# Tuning an antibody against a CDI immunity protein

The target, a CDI immunity protein domain-containing protein from Bacillota: MMSFEQVIDIFGDYLALDTEMEVCKSRYGYIRVEFHGTGELPGYCSGMVCHTPKELFDLLLSDYESYLEIQRTKGCRNVTEEDKNEIAALCQSHLERWEKGNAR

The starting binder, an antibody Fv: VH: QVQLQQPGAELVRPGASVKLSCKASGYDFKYHYMNWFKQRPDQGLEWIGRIIAFDGNTHYNQKFKDKAILTVDRSSSTAYMQLSSLTSEDSAVYYCTRTYTRSYPSNILKYWGQGTSVTVSS VL: DVVMTQTPLSLPVSLGDQASISCRSSQTLLNSKGNNLLHWYLQKPGQSPKLLIYKASNRFSGVPDRFSGSGSGTDFTLKISRVEAEDLGVYFCSQALQLPFTFGGGTKLEIK

The two are predicted to dock like this:
Amino acid sequence: MMSFEQVIDIFGDYLALDTEMEVCKSRYGYIRVEFHGTGELPGYCSGMVCHTPKELFDLLLSDYESYLEIQRTKGCRNVTEEDKNEIAALCQSHLERWEKGNAR
Amino acid sequence: QVQLQQPGAELVRPGASVKLSCKASGYDFKYHYMNWFKQRPDQGLEWIGRIIAFDGNTHYNQKFKDKAILTVDRSSSTAYMQLSSLTSEDSAVYYCTRTYTRSYPSNILKYWGQGTSVTVSS
Amino acid sequence: DVVMTQTPLSLPVSLGDQASISCRSSQTLLNSKGNNLLHWYLQKPGQSPKLLIYKASNRFSGVPDRFSGSGSGTDFTLKISRVEAEDLGVYFCSQALQLPFTFGGGTKLEIK
């Protein structure tokens, strides 16, 4: 069974790139927070609490996918099939590491 | 591709309730906000609120807090909005729209349902 | 709530005219990163709104270059350099800085 820290290690590449969020340890698991929120105030906005390593994995995979879509499209165009294929390729290693870590 | 499917019309009586649906496809339903908007013929768009299936968390416009209840069904990838105690003021087109959980691109609304026209007839 | 005020409410034009629509917010829409979280939408009859301009001045993909957005802080403008028949409809500005998201009352671009 994978730990929260092992999930964070899987996404070390993404977490190094996305400077507008972080995952923080809490009493009840890990919290994904954003630094800017909808109000754009300095500091934290409401986070998304992950109670299990699987919830954190699924959330971070979705966040990474969204990050890559935004980086490729700049928000100014729709996602193409080429974009989808390249994003899927970048996420494949994360999926494989998760599957290996849970096959034990 | 992202698709949001809404029924075209609902005819309801004053005082009744209606539950509007928004069936999503083409993305991972659990990890994106579903937003709801009201548009009356002589008024602009009003944001009602949003819900995310990840944890059921909601944000409501205070104006609609006692009018609308947002829910989701993860297994069918469907978001719902229940409107209660209907009056003629609730006659409008209601749209669902998807946004990311992240702030960038902050809250642009590029994925819309076709809208459900609710008519409250006395 | 951030109040969004659009002028004019109705803008009759002839095809080929230049059109200009004003949007004013009750507070600054400039965020800490220097982005104006002000977006423009066009709604054609019988359709859902479509994004035209995001962050005050950036055209969305497929939007013709005759559309331009400008402004900062509290005052914003959408311009159409030569109006075409496909441009007719209702234009909305919106703020995305804070909840609740709010829209201007709309500007109906229509033929004289």
């Amino acid at each position: 069974m994978m730990s929260f820290e092992q999930v964070i290690d899987i996404f070390g590449d993404y977490l190094a790139l996305d400077t507008e969020m972080e995952v923080c340890k809490s009493r009840y698991g890990y919290i994904r927070v954003e630094f800017h929120g909808t109000g754009e105030l300095p500091g934290y906005c409401s986070g998304m609490v992950c109670h299990t390593p699987k919830e954190l994995f699924d959330l971070l995979l979705s966040d990474y996918e969204s990050y890559l879509e935004i980086q490729r499209t700049k928000g100014c165009r729709n996602v193409t099939e080429e974009d989808k294929n390249e994003i899927a390729a970048l996420c494949q290693s994360h999926l494989e590491r998760w599957e290996k870590g849970n096959a034990r | 591709q992202v698709q949001l499917q809404q029924p075209g019309a609902e005819l309801v009586r004053p005082g009744a309730s209606v539950k509007l649906s928004c069936k999503a496809s083409g993305y991972d339903f659990k990890y994106h906000y579903m937003n709801w908007f009201k548009q009356r013929p002589d008024q602009g768009l009003e944001w009602i609120g949003r819900i995310i299936a990840f944890d059921g968390n909601t944000h409501y416009n205070q104006k609609f807090k006692d009018k609308a209840i947002l829910t989701v069904d993860r297994s069918s990838s469907t978001a719902y909005m229940q409107l209660s105690s209907l009056t003629s003021e609730d006659s409008a087109v209601y749209y669902c729209t998807r946004t990311y959980t992240r702030s960038y691109p902050s809250n642009i609304l590029k994925y819309w349902g076709q809208g459900t026209s609710v008519t409250v007839s006395s | 709530d951030v109040v969004m005020t659009q002028t004019p409410l109705s803008l009759p034009v002839s095809l080929g005219d230049q059109a200009s629509i004003s949007c004013r917010s009750s507070q600054t829409l400039l965020n800490s990163k220097g982005n104006n979280l002000l977006h423009w939408y066009l709604q054609k009859p019988g359709q859902s709104p479509k994004l035209l301009i995001y962050k005050a001045s950036n055209r969305f993909s497929g939007v013709p270059d005759r559309f331009s957005g400008s402004g900062s802080g509290t005052d914003f403008t959408l311009k159409i350099s030569r109006v075409e028949a496909e441009d007719l409809g209702v234009y909305f500005c919106s703020q995305a800085l804070q909840l609740p998201f709010t829209f201007g009352g709309g500007t109906k671009l229509e033929i004289k």

The site includes a helical face (Asp58 to Ile70), strands carrying Arg32, Glu34 and Met48, and loops around Glu20 and Cys76. Binder residues are labelled heavy or light, and all others are the target's. Numbering runs sequentially along each chain.

Every structure and binding effect here is a computational prediction, not a measurement. Each step mutates the reference, the best design so far.

## Step 1

Problem: Is the binder predicted to be worse than the reference after heavy T101S and L109F?

Solution: No, about the same. In CDR-H3, heavy Thr101 packs against Met48, while serine, a methyl group smaller, only grazes it and Arg32, Glu34 and Asp63. Heavy position 109 makes no steady contact either way. Neither mutation is kept.

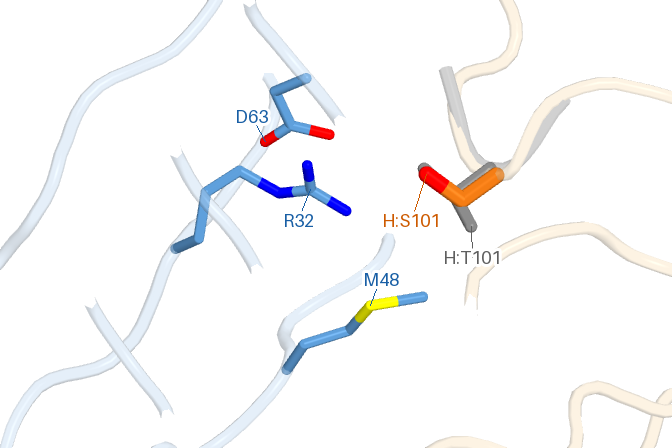
Heavy T101S near Arg32, Met48 and Asp63, with the old side chain gray, the new orange and target residues blue. In every panel, a dashed line is a polar contact in that particular model; the text goes by what most predictions agree on, which may be fewer bonds.

## Step 2

Problem: If the reference acquires heavy F54N and light N31V, which way does predicted binding move?

Solution: Sharply downward. Heavy Phe54, in CDR-H2, covers hydrophobic Met48, Val49 and Leu59, and light Asn31 rests on Glu40. The variant cannot be placed reliably, so its contacts are unknown. Polar asparagine plausibly suits that greasy patch poorly. Both mutations are dropped.

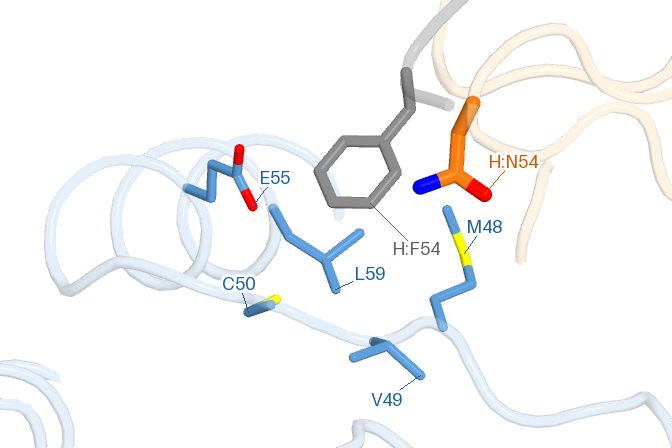
Heavy F54N beside Met48, Val49 and Leu59.

## Step 3

Problem: With heavy T101S and S106G, is the predicted binder stronger or weaker than the reference?

Solution: Stronger, and it becomes the reference. Heavy Ser101 again only brushes the target, and heavy position 106 has no steady contact before or after. Heavy Tyr104, however, gains packing on Ser66. Glycine may let the loop settle differently, though it is never tested alone.

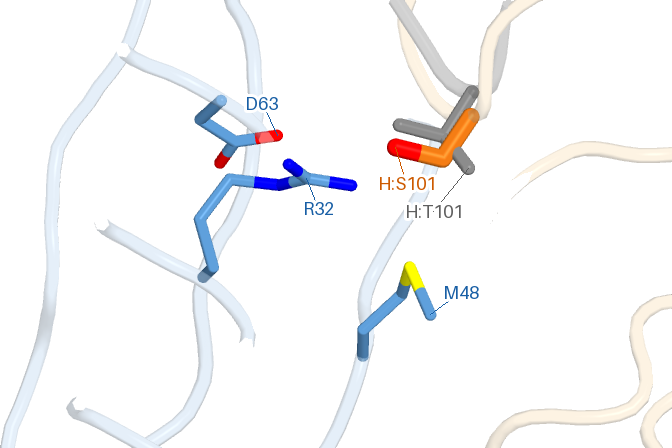
Heavy T101S with Arg32, Met48 and Asp63.

## Step 4

Problem: Do heavy F54I and light Q98N make for worse predicted binding?

Solution: Yes, so both are discarded. Heavy Ile54 keeps Met48 but loses the ring's reach to Glu55 and Leu59. Light Asn98 hydrogen-bonds to the Gly39 backbone, where glutamine only skimmed Thr38. The binder shifts, gaining polar contacts but losing packing on Asp58 and Ser66. Hydrophobicity alone may not replace a broad ring.

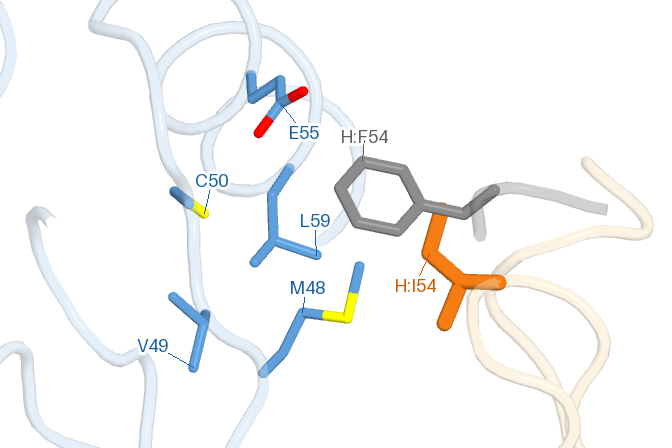
Heavy F54I with Met48, Glu55 and Leu59.

## Step 5

Problem: Suppose the reference takes heavy R102Y and S103R. Where does computed binding go?

Solution: Down, and the reference stays. Heavy Arg102 forms salt bridges with Asp18 and Glu34 and hydrogen-bonds to Tyr14. Tyrosine hydrogen-bonds to Asp18 but carries no charge. Heavy Arg103 takes up a salt bridge to Glu34, yet the pose moves and heavy Tyr104 loses Asp18 and Ser66. The positive charge seems better placed at heavy position 102.

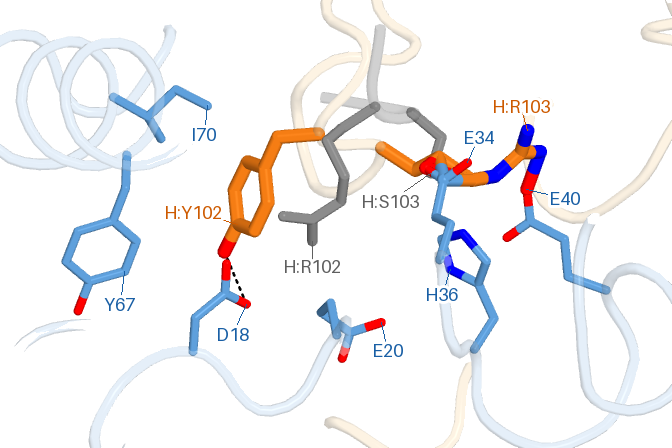
Heavy R102Y and S103R among Asp18, Glu20, Glu34 and Tyr67.

## Step 6

Problem: Which better describes the modelled heavy I108A and L109F variant, a stronger binder or a weaker one?

Solution: A stronger one, and both mutations carry forward. Heavy Ile108 only grazes Gly75, and neither new residue touches the target steadily. Nearby, heavy Tyr111 gains a hydrogen bond and packing with Asn78. The benefit may come indirectly, through the shape of CDR-H3.

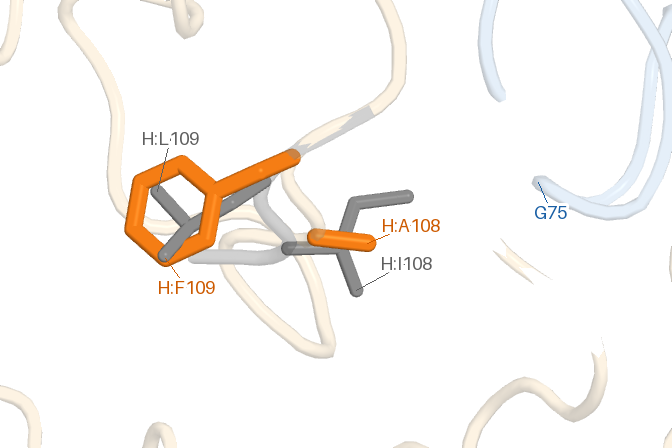
Heavy I108A and L109F, with Gly75.

## Step 7

Problem: Is binding expected to be worse after heavy S101W and light L97S?

Solution: Yes, far worse, and neither is kept. Heavy Ser101 now packs on Met48, and tryptophan adds Arg32 and Glu34. But the binder shifts, losing packing on Leu59, Tyr67 and Asn78. Light position 97 is marginal either way. The bulky ring probably pushes its neighbours out of place.

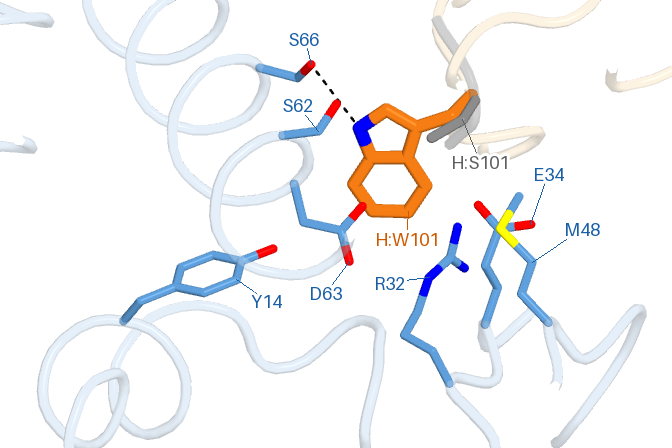
Heavy S101W with Arg32, Glu34 and Met48.

## Step 8

Problem: Given heavy Y100E and S101F, in which direction does predicted binding move?

Solution: Steeply downward, so both are dropped. Heavy Tyr100 lies on Ser66 and Ile70 and hydrogen-bonds to Glu69, which would tend to repel a glutamate. Heavy Glu100 instead lands on Gly75, and heavy Phe101 sits on Ile70 rather than Met48. Despite a new salt bridge to Asp63, heavy Arg102 loses Tyr14, Asp18 and Met21, suggesting a displaced loop.

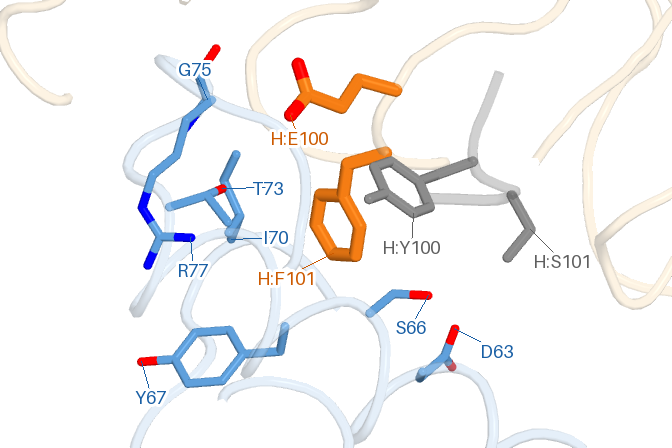
Heavy S101F and Y100E near Ser66, Ile70 and Gly75, with the old binder laid onto the new pose.

## Step 9

Problem: Do heavy Y104K and light L97V give a stronger or a weaker predicted binder?

Solution: A weaker one, and the reference stands. Heavy Tyr104 packs along Ser66, Tyr67 and Ile70 and hydrogen-bonds to the helix backbone. Lysine trades all this for a salt bridge with Glu20, apparently a poor exchange. Light Val97 packs on Gly39, where leucine only brushed Thr38.

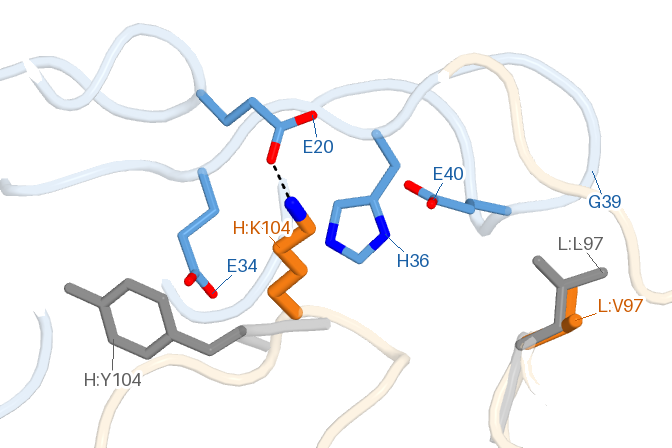
Heavy Y104K and light L97V near Glu20 and Gly39, with the old binder laid onto the new pose.

## Step 10

Problem: Does the modelled binder fall below the reference after heavy Y104E and Y111L?

Solution: Yes, far below, and both are discarded. Heavy Glu104 retains only Ile70 of the tyrosine's partners, and its charge probably suits this acidic neighbourhood badly. Heavy Leu111 gives up the hydrogen bond and packing with Asn78. Either loss could matter.

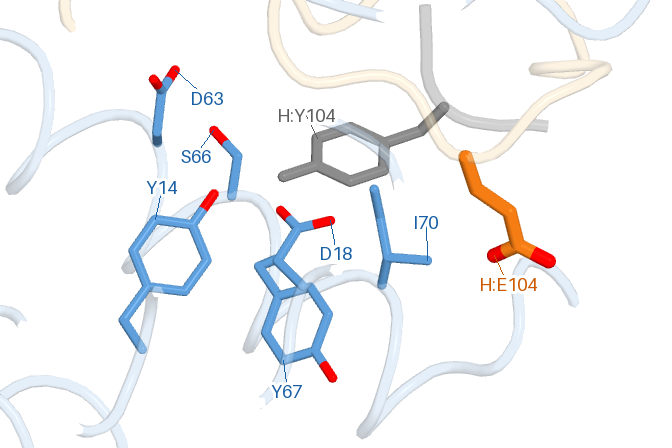
Heavy Y104E with Asp63, Ser66, Tyr67 and Ile70.

## Step 11

Problem: If the reference acquires heavy Y31H and light Y54Q, which way is binding expected to go?

Solution: Upward, making this the new reference. In CDR-H1, heavy His31 packs on Asp58, Leu59 and Ser62 just as tyrosine does. In the framework, light Gln54 keeps Gly75, gives up Cys76 and hydrogen-bonds to the Lys74 backbone. Heavy Tyr111 stops packing on Asn78. An amide suits exposed backbone, but the credit cannot be divided.

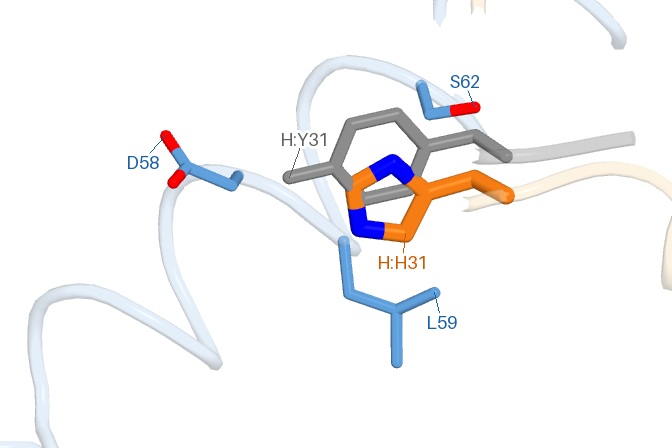
Heavy Y31H against Asp58, Leu59 and Ser62.

## Step 12

Problem: Is the heavy S101D and F109L variant predicted to be stronger or weaker?

Solution: Much weaker, so neither stays. Heavy Ser101 sits loosely near Glu34 and Asp63, whereas aspartate ends up on Ile70, perhaps repelled by those acids. Light Gln54 loses Gly75. Heavy position 109 still has no steady contact, though restoring leucine could act indirectly.

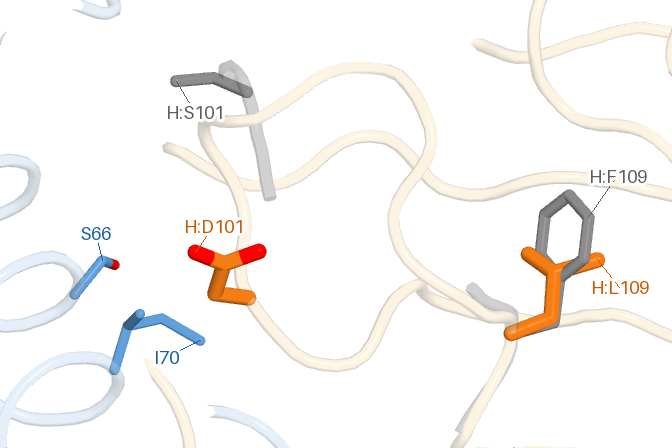
Heavy S101D and F109L with Ser66 and Ile70, the old binder laid onto the new pose.

## Step 13

Problem: Is predicted binding worse with heavy Y100Q and light K33N?

Solution: Yes, by a wide margin, and both are dropped. Heavy Gln100 leaves the helix for Gly75, as glutamate does, hinting that the ring matters as well as charge. Light Asn33 reduces a salt bridge with Glu20 to a hydrogen bond. The binder shifts, and heavy Arg102 loses Tyr14, Met21 and Arg32.

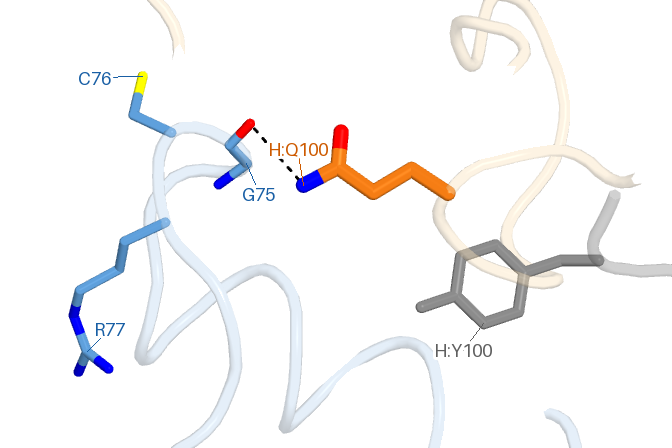
Heavy Y100Q near Gly75, Cys76 and Arg77, with the old binder laid onto the new pose.

## Step 14

Problem: Where would heavy S103Y and K110A take computed binding?

Solution: Downward, so the reference holds. Heavy Ser103 hydrogen-bonds to Glu34 through both backbone and side chain. Tyrosine keeps the backbone bond and packs on His36. Heavy Ala110 loses a faint touch on Arg77, while heavy Tyr111 packs on Asn78 again. The lost serine bond may contribute to the decline.

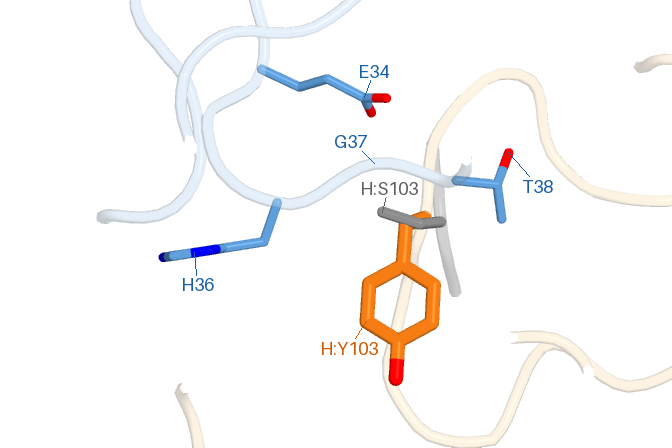
Heavy S103Y beside Glu34 and His36.

## Step 15

Problem: Stronger or weaker: what is predicted for heavy H31Y and Y104R?

Solution: Far weaker, and neither is kept. Heavy Tyr31 touches the same residues as histidine. Heavy Arg104, like lysine, abandons Ser66, Tyr67 and Ile70 for Glu20, and heavy Arg102 stops packing on Arg32. Losing the ring on the helix looks the likelier cause.

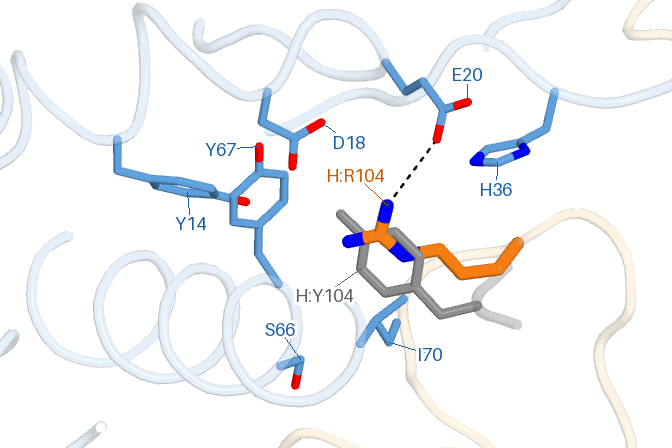
Heavy Y104R with Glu20, Ser66, Tyr67 and Ile70.

## Step 16

Problem: Is the binder expected to be worse after light N31Y and R59H?

Solution: Yes, and both are discarded. Light Asn31 has no steady contact here, while tyrosine hydrogen-bonds to Glu20 and packs on His36 and Gly37. Light position 59 only grazes Cys76 either way. The heavy chain gains contacts with Met48 and Asp63, but light Lys33 loses its salt bridge to Glu20, possibly crowded out by the tyrosine.

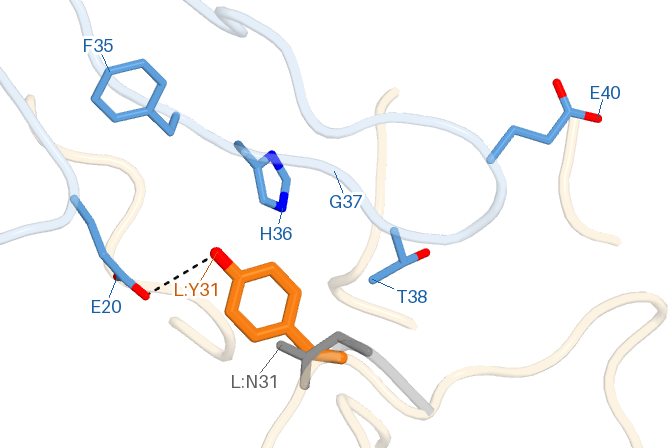
Light N31Y with Glu20, His36 and Gly37.

## The final design

The best design comes from step 11: VH: QVQLQQPGAELVRPGASVKLSCKASGYDFKHHYMNWFKQRPDQGLEWIGRIIAFDGNTHYNQKFKDKAILTVDRSSSTAYMQLSSLTSEDSAVYYCTRTYSRSYPGNAFKYWGQGTSVTVSS VL: DVVMTQTPLSLPVSLGDQASISCRSSQTLLNSKGNNLLHWYLQKPGQSPKLLIQKASNRFSGVPDRFSGSGSGTDFTLKISRVEAEDLGVYFCSQALQLPFTFGGGTKLEIK

It carries heavy Y31H, T101S, S106G, I108A and L109F, plus light Y54Q. Its modelled interface is confident, and it is predicted to bind far better than the start.

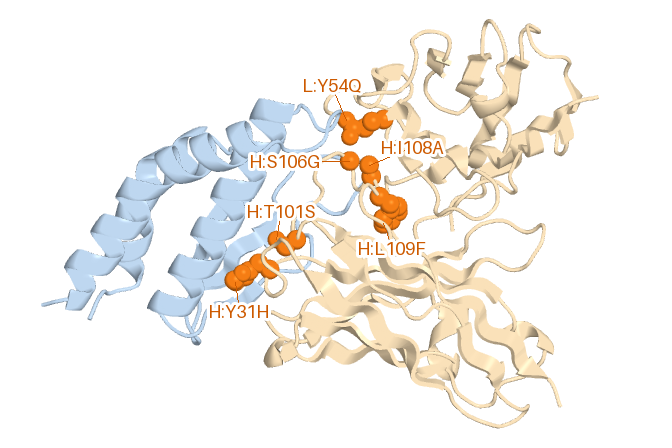
The final complex, target pale blue and binder pale orange, with side chains that differ from the start as orange spheres.

## What this target wants

The predictions favor aromatic rings at heavy 100 and 104 along the Ser66 to Ile70 helix, and at heavy 54 over Met48. They favor heavy Arg102 between Asp18 and Glu34, heavy Ser103 bonding to Glu34, and light Lys33 paired with Glu20. Heavy 101 appears to need a small, neutral side chain.

At the edges, the favored design sets heavy His31 on Leu59, and light Gln54, Phe60 and Ser61 along the Lys74 to Arg77 loop. It also carries CDR-H3 mutations with no steady target contact.

Since mutations come in pairs, these preferences are inferences. The predictions argue against bulk or negative charge at heavy 101, against trading the central rings for charged or polar side chains, and against new contacts that displace established ones.